The surface covered by this nanobody was a helical stretch and the strand that followed it, together with a nearby loop lysine, on an antibiotic biosynthesis monooxygenase from Terriglobia. Every structure here was computed, and every verdict on binding is a prediction drawn from a modelled interface rather than a measurement.

Target: MIVLKVDMVVKPGTEEKCREYIHILQENSRQEPGCMLYIGHQSTEDSRKFMFYEQYRDHAALEAHRNAPYFQQYVNAGLDTIMEERSRDLYRAVE

Starting nanobody: QVQLVESGGGLVQAGGSLRLSCAASGFSVSDADSWWYRQAPGKEREWVAAINEAGDGTWYADSVKGRFTISRDNAKNTVYLQMNSLKPEDTAVYYCNVLLRITPNYARSYWGQGTQVTVSA

The predicted pose of the binder on its target:
């Protein structure tokens, strides 16, 4: 199992659009067999800051997520068009 | 210093063509996802075309699909927008935008100053 944490700052005035993209991405990603958890979050202190917490069975499941048709539409042509800053980090559970 | 400079805007009759250029400096365009945006008077800024960092993926807004083509020349460090079959509704300031990969885990957005495109009936 692998965890992907995505931290984002969106362009000013795009916060509602970001929430719309997050809702769509959550709905579609939760139907993927290899996606164990997919939750988007908005910061309580800065309305432009968002965070995804994502869990995948393995790296193949993460790759399948990145190749999904809705990923191209709602990440590459969606979130990335309103993005000011983004960082991505991979984690494993501490056993 | 990261800079983006748009050029190629101007006045054109409906049905005509223009090619916009976005010259980049301080980074390689092959390290960034790139967009063209436009903003018409009294309207919100909207994206119209995108090209990914690898250069093998392109996307277009429905309003310009089939008429506009985004491309990139890595040797000239420049992103282009070929605009064909122009309509008065395409009149706007056109902006270049990049999401630059600064490290493998971190990216940041940068903007050009824009170039005016005016399409007369």
């Amino acid at each position: 199992m692998i965890v992907l944490k995505v931290d984002m700052v969106v362009k000013p005035g795009t916060e509602e659009k970001c929430r719309e993209y997050i809702h769509i991405l959550q709905e579609n990603s939760r139907q993927e067999p290899g996606c164990m958890l997919y939750i988007g979050h908005q910061s309580t202190e800065d309305s432009r800051k968002f965070m995804f917490y994502e869990q995948y069975r393995d790296h193949a499941a993460l790759e399948a997520h990145r190749n999904a048709p809705y990923f191209q539409q709602y990440v590459n042509a969606g979130l990335d068009t309103i993005m000011e800053e983004r960082s991505r980090d991979l984690y494993r559970a501490v056993e | 210093q990261v800079q983006l400079v748009e050029s190629g805007g101007g006045l054109v009759q409906a049905g005509g063509s223009l090619r916009l250029s976005c010259a980049a400096s301080g980074f390689s365009v092959s390290d960034a996802d790139s967009w063209w945006y436009r903003q018409a008077p009294g309207k919100e800024r909207e994206w119209v075309a995108a090209i990914n960092e690898a250069g093998d993926g392109t996307w277009y807004a429905d309003s310009v699909k089939g008429r506009f083509t985004i491309s990139r020349d890595n040797a000239k460090n420049t992103v282009y927008l070929q605009m064909n079959s122009l309509k008065p509704e395409d009149t706007a300031v056109y902006y270049c935008n990049v999401l630059l990969r600064i490290t493998p885990n971190y990216a940041r957005s940068y903007w050009g100053q824009g170039t005016q495109v005016t399409v007369s009936a």

Numbering runs sequentially along each chain and follows no antibody scheme. Initially, the binder's Trp35, Trp47 and Trp59 lay against the target's helical stretch, while its CDR3 loop paired backbone to backbone with the target strand at Glu84, Arg86 and Arg88. Each mutant was made from the incumbent, the best design up to that point, and all replacements were in the binder.

The binder bearing Asn97Val+Ala107Leu was predicted to engage the target far less tightly than the starting design. In CDR3, Asn97 had hydrogen-bonded to target Lys11, and Ala107 had paired with the backbone of target Arg86. Valine cannot form that side-chain bond, but the mutant had no reliable pose and neither replacement could be blamed alone.

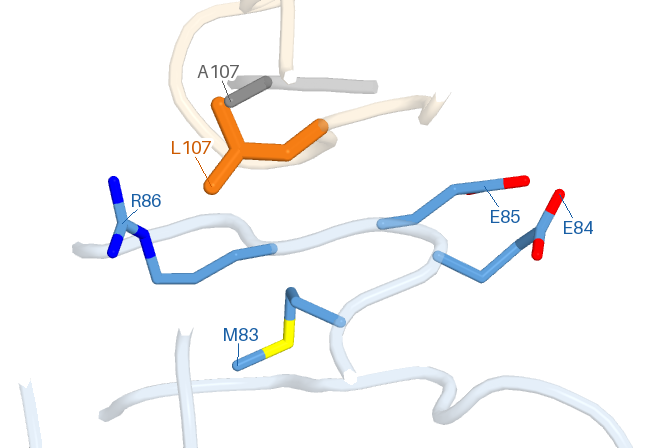
Ala107Leu overlaid on the earlier pose near target Glu84 and Arg86, with the old side chain gray, the new one orange and target residues blue. Dashes in these pictures mark polar contacts in a single prediction; the text goes by what most predictions agree on, which may be fewer bonds.

The Trp35Leu+Asn105Ser mutant, set against the incumbent, was a weaker predicted binder. Trp35 in CDR1 had rested on target Asp80 and Thr81, and Asn105 in CDR3 had bonded to the backbone of target Arg88. Leucine may have covered the helix less well, though the uncertain pose left this open.

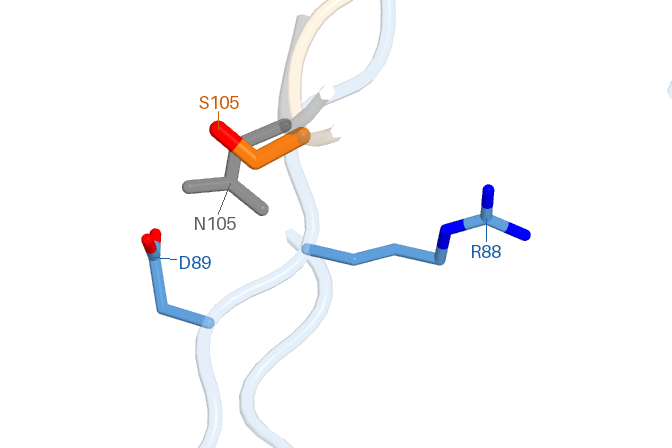
Asn105Ser beside target Arg88 and Asp89.

Ser109Asp, compared with the incumbent, came out far weaker in the prediction and could not be placed with confidence. Ser109 in CDR3 had paired with the backbone of target Glu84 and nestled against that residue. A larger, negatively charged side chain presumably sat poorly so close to a glutamate.

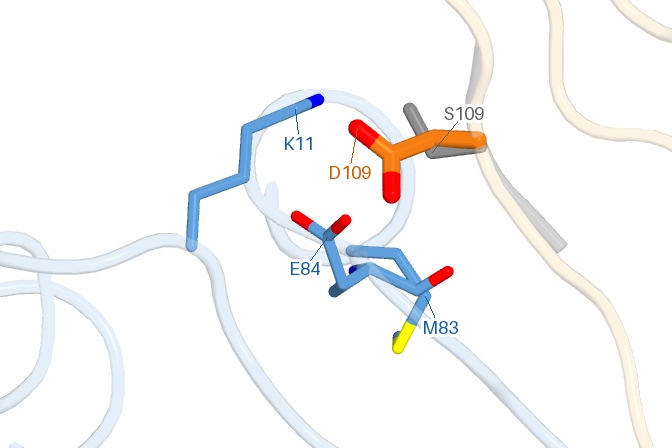
Ser109Asp overlaid on the earlier pose near target Lys11, Met83 and Glu84.

Trp35Phe rendered the binder more potent in modelled binding, and the mutant became the incumbent. Phenylalanine lay on target Asp80 and Thr81 just as tryptophan had. The contacts did not explain the gain, although the smaller ring may have fitted the helix more comfortably.

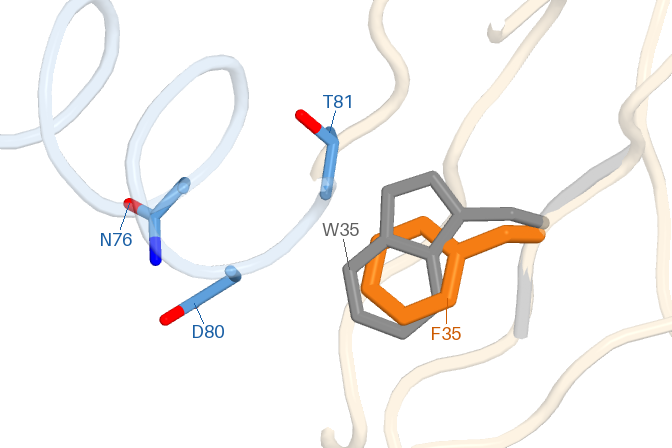
Trp35Phe with target Asn76, Asp80 and Thr81.

Next to the incumbent, the Trp59Leu mutant was predicted to bind far worse. Trp59 in CDR2 had spread across target Gln72, Asn76 and Ala77, and leucine yielded no dependable pose. Spanning neighbouring helical turns probably called for a broad, flat side chain.

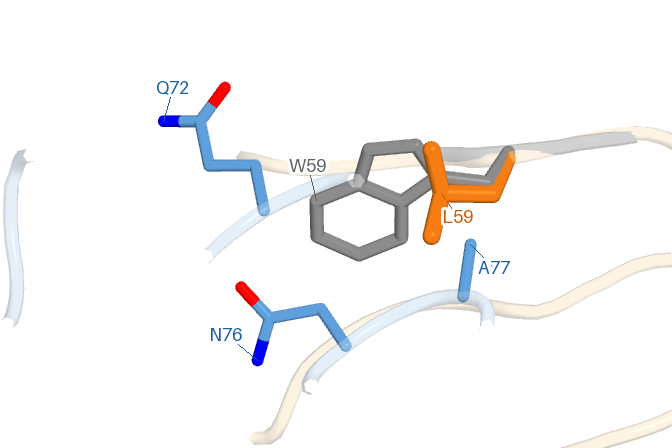
Trp59Leu overlaid on the earlier pose near target Gln72, Asn76 and Ala77.

With Ala107Asp, predicted binding got better, and the replacement was kept. Aspartate retained the backbone bond to target Arg86 and added salt bridges to both Arg86 and Arg88, while the binder's Tyr106 gained contact with target Ser87. Alternate residues of a strand point the same way, so one carboxylate could reach both arginines, the likely source of the gain.

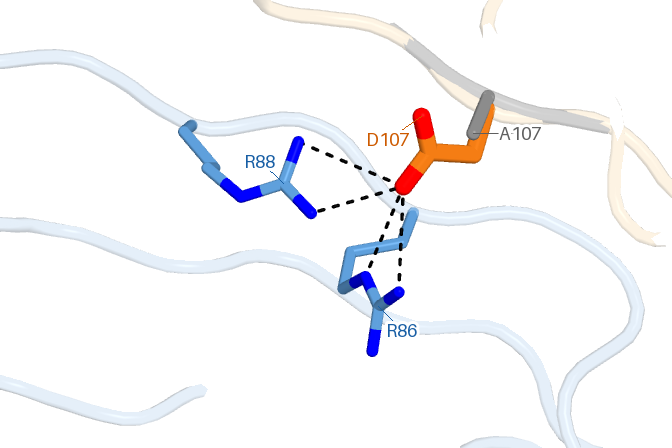
Ala107Asp with target Arg86 and Arg88.

The binder bearing Leu99Ala+Asp107Lys was expected to hold the target far less tightly than the incumbent, and its pose was unresolved. Alanine cut back a CDR3 side chain that had lain on target Asp80 and Met83, while lysine put a positive charge where aspartate had bridged two arginines. Either could have accounted for the loss.

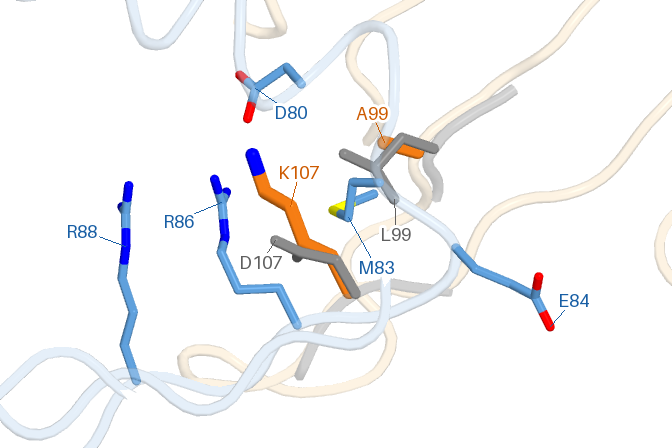
Leu99Ala+Asp107Lys near target Asp80, Met83, Arg86 and Arg88.

The Ser109Thr mutant was a far weaker predicted binder than the incumbent, with no trustworthy placement. Threonine keeps serine's hydroxyl and adds only a methyl group. This suggested that the spot against target Glu84 was sensitive to shape even without a change in charge.

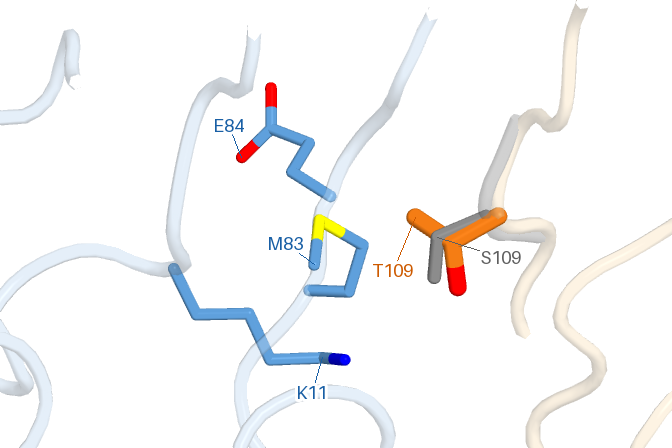
Ser109Thr near target Lys11, Met83 and Glu84.

For Tyr106Glu+Ser109Gln, the computed verdict against the incumbent was far weaker binding. Tyr106 in CDR3 had hydrogen-bonded to target Glu85 and lain against Glu85 and Ser87. Glutamate swapped that ring for a potentially repulsive charge, and glutamine lengthened the side chain beside target Glu84. No settled pose emerged, and the two effects could not be separated.

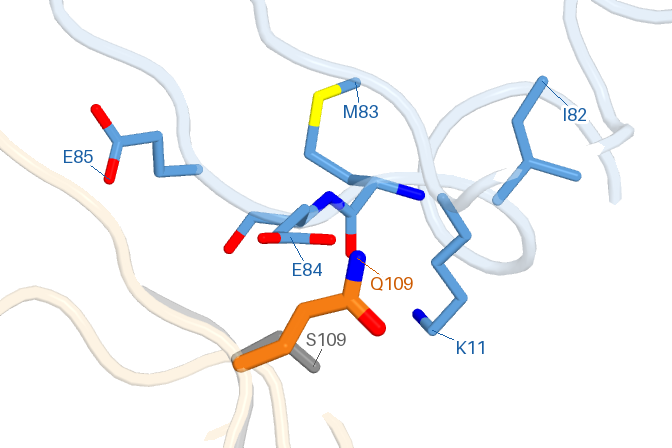
Ser109Gln overlaid on the earlier pose near target Lys11, Met83 and Glu84.

Glu53Met+Asn105Lys made the binder more potent in the model, and both replacements were carried forward. Position 53 in CDR2 had no steady target contact before or after. Lys105 kept the backbone bond to target Arg88 and added a salt bridge to target Asp89. The binder's Pro104 also gained a backbone hydrogen bond to Arg88, although its Arg101 came close to that like charge and its Tyr106 left target Ser87. The new bridge was a plausible cause, but it was never tested alone.

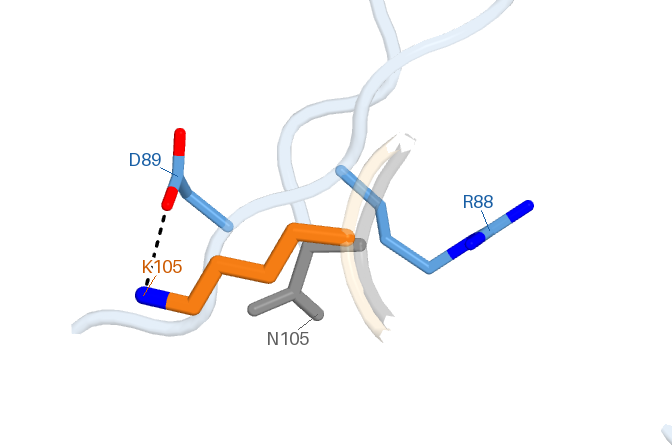
Asn105Lys with target Arg88 and Asp89.

Beside the incumbent, the Pro104Gln+Tyr106Gln mutant bound worse in the prediction. Gln104 preserved proline's backbone bond to target Arg88. Gln106 gave up tyrosine's hydrogen bond and packing with target Glu85 and only grazed Arg86, Ser87 and Arg88. The contacts pointed toward the missing ring, though losing proline may also have loosened the loop.

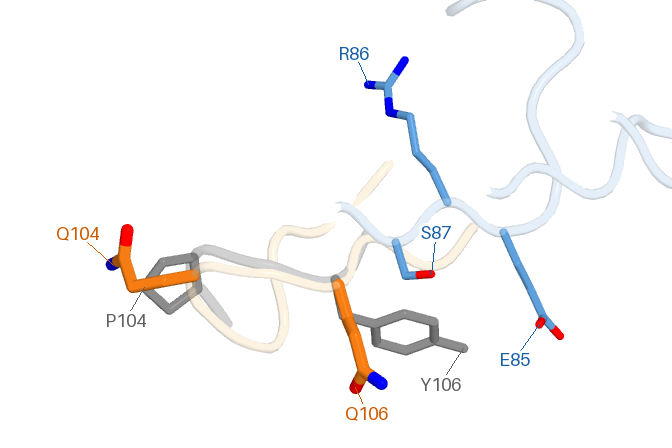
Pro104Gln+Tyr106Gln near target Glu85, Arg86 and Ser87.

When it came to Asp33Glu+Asn97Asp, modelled binding improved, giving a new incumbent. Asp33 in CDR1 had merely sat near the like charge of target Asp80. The longer glutamate stayed near that charge, but also packed against Asp80, hydrogen-bonded to target Asn76 and formed a salt bridge with target Arg86. At position 97, the hydrogen bond to target Lys11 became a salt bridge.

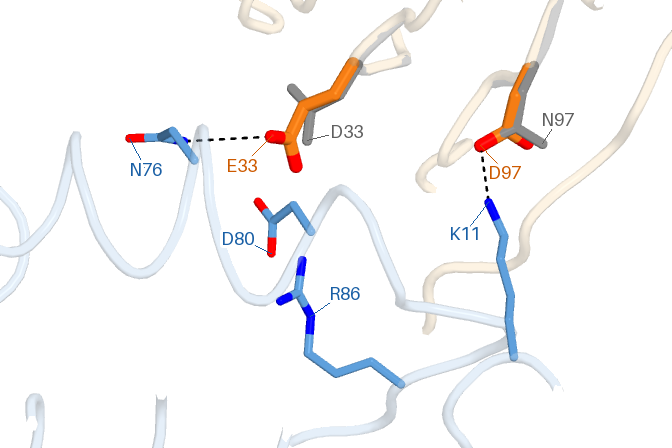
Asp33Glu+Asn97Asp with target Lys11, Asn76, Asp80 and Arg86.

The binder bearing Asp97Asn was predicted to engage the target about as tightly as the incumbent, which stayed in place. The salt bridge to target Lys11 reverted to a hydrogen bond at no evident cost. A neutral partner apparently served that lysine equally well, implying that Glu33 had supplied the preceding gain.

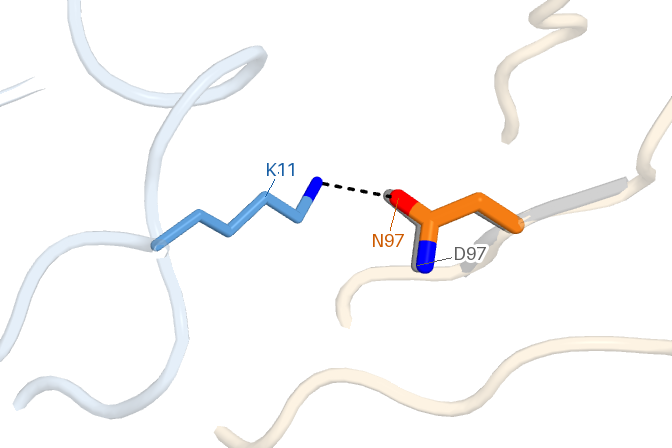
Asp97Asn with target Lys11.

The Leu99Asn+Ser109Tyr mutant, set against the incumbent, was a far weaker predicted binder and lacked a credible pose. A polar amide replaced the leucine on target Asp80 and Met83, and a large ring replaced the serine on target Glu84. Lost hydrophobic packing and crowding were both possible causes.

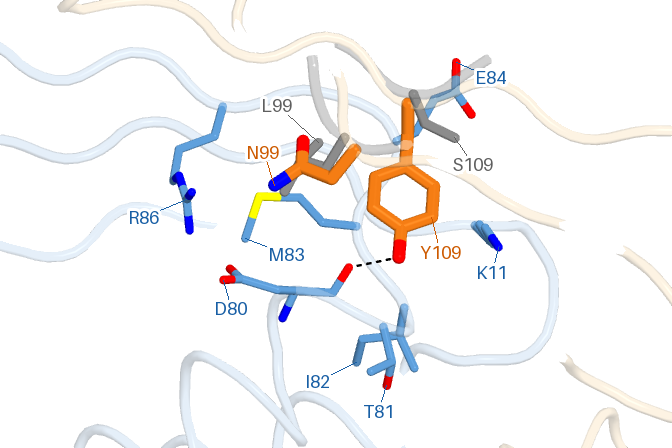
Leu99Asn+Ser109Tyr near target Asp80, Met83 and Glu84.

Glu33Gly+Asp97Asn was stronger than the incumbent in the prediction and took its place. Asn97 again hydrogen-bonded to target Lys11, a change already found neutral, so the gain pointed to glycine. Gly33 shed all of glutamate's contacts, while the binder's Asn52 in CDR2 settled against target Asn76. Glutamate's extra contacts may have partly offset repulsion from target Asp80, whereas glycine removed the offending charge altogether.

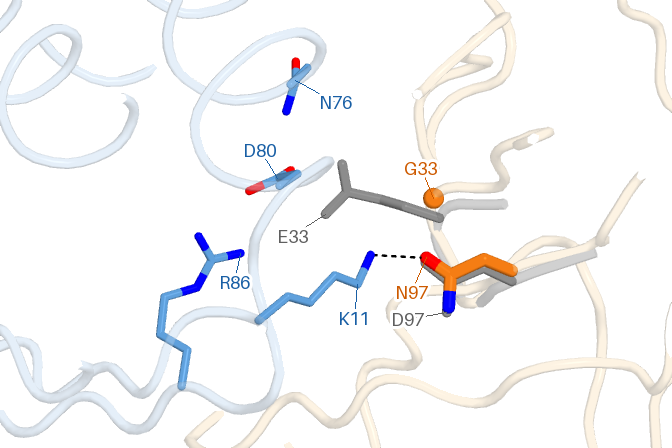
Glu33Gly+Asp97Asn with target Lys11, Asn76, Asp80 and Arg86.

Phe35Tyr+Ser109Asn left the binder less potent in computed binding. Tyr35 still lay on target Asp80 and Thr81, and Asn109 kept both the backbone bond and the packing with target Glu84. The binder's Tyr106 lost a contact it had regained with target Ser87. Both new side chains were larger and may have fitted less snugly, but the contacts offered little explanation.

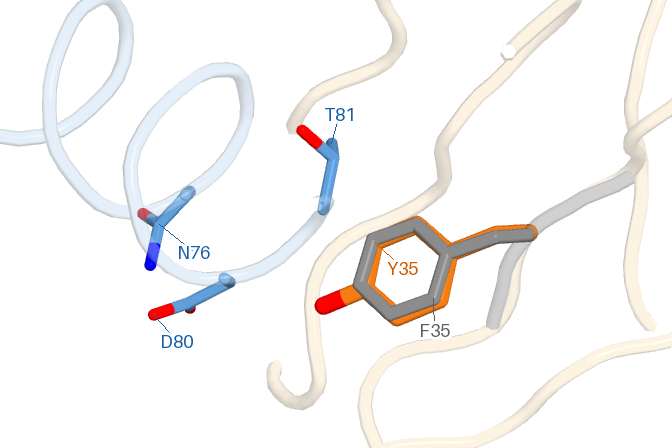
Phe35Tyr with target Asn76, Asp80 and Thr81.

Next to the incumbent, the Phe35Trp+Asp107Ala mutant was expected to bind far worse, and its position on the target was uncertain. It restored the bulkier ring at target Asp80 and Thr81 and removed the carboxylate that had bridged target Arg86 and Arg88. The loss agreed with the separate gains seen earlier for Phe35 and Asp107.

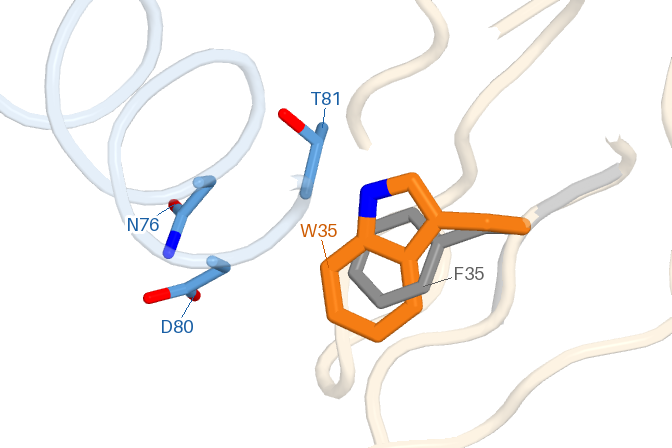
Phe35Trp overlaid on the earlier pose near target Asn76, Asp80 and Thr81.

With Asn52Gln+Leu99Tyr, predicted binding got far worse, and no convincing pose was found. Glutamine lengthened the side chain touching target Asn76, and tyrosine put a rigid ring where leucine had met target Asp80 and Met83. Either may have disturbed the fit.

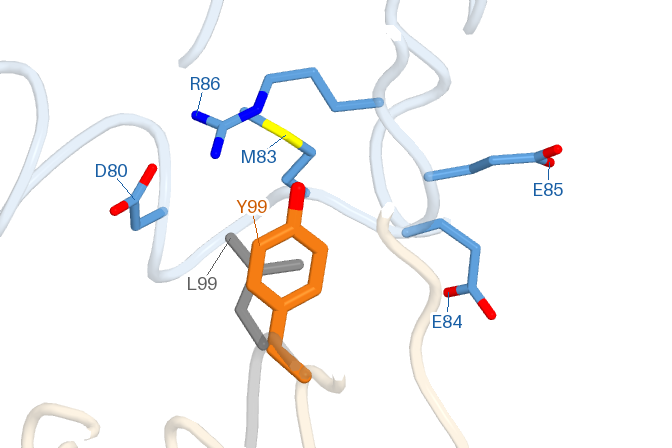
Leu99Tyr near target Asp80, Met83 and Arg86.

The best design overall therefore differed from the start by Asp33Gly+Trp35Phe+Glu53Met+Asn105Lys+Ala107Asp. It had a confidently modelled interface and was predicted to bind far better than the starting nanobody.

Final nanobody: QVQLVESGGGLVQAGGSLRLSCAASGFSVSDAGSFWYRQAPGKEREWVAAINMAGDGTWYADSVKGRFTISRDNAKNTVYLQMNSLKPEDTAVYYCNVLLRITPKYDRSYWGQGTQVTVSA

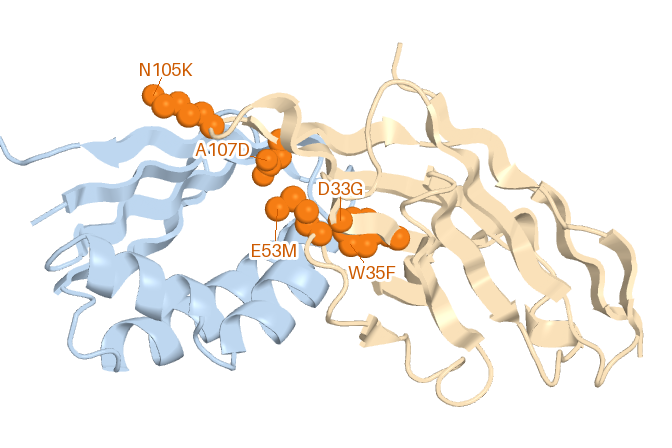
The whole final complex, with the target pale blue, the binder pale orange and side chains that differ from the start as orange spheres.

Along the target strand, the predictions favored CDR3 backbone pairing supported by matching side chains: aspartate at binder position 107 for target Arg86 and Arg88, tyrosine at 106 for target Glu85 and, less certainly, lysine at 105 for target Asp89. Serine was preferred at 109, against target Glu84, since every mutant with something larger there fared worse.

Over the helical stretch, they favored phenylalanine at binder position 35 and tryptophan at 59, with the untested framework residues Tyr37 and Trp47 meeting target Thr81. Leucine at 99 appeared to suit target Met83, although it was only ever replaced alongside another residue. Target Lys11 took either asparagine or aspartate at binder position 97, and also contacted the binder's Tyr37 and Trp111. The predictions argued against an acid at 33 beside target Asp80, where glycine did best, against shrinking Trp59 to leucine, against stripping the negative charge from 107, and against adding even a methyl group at 109.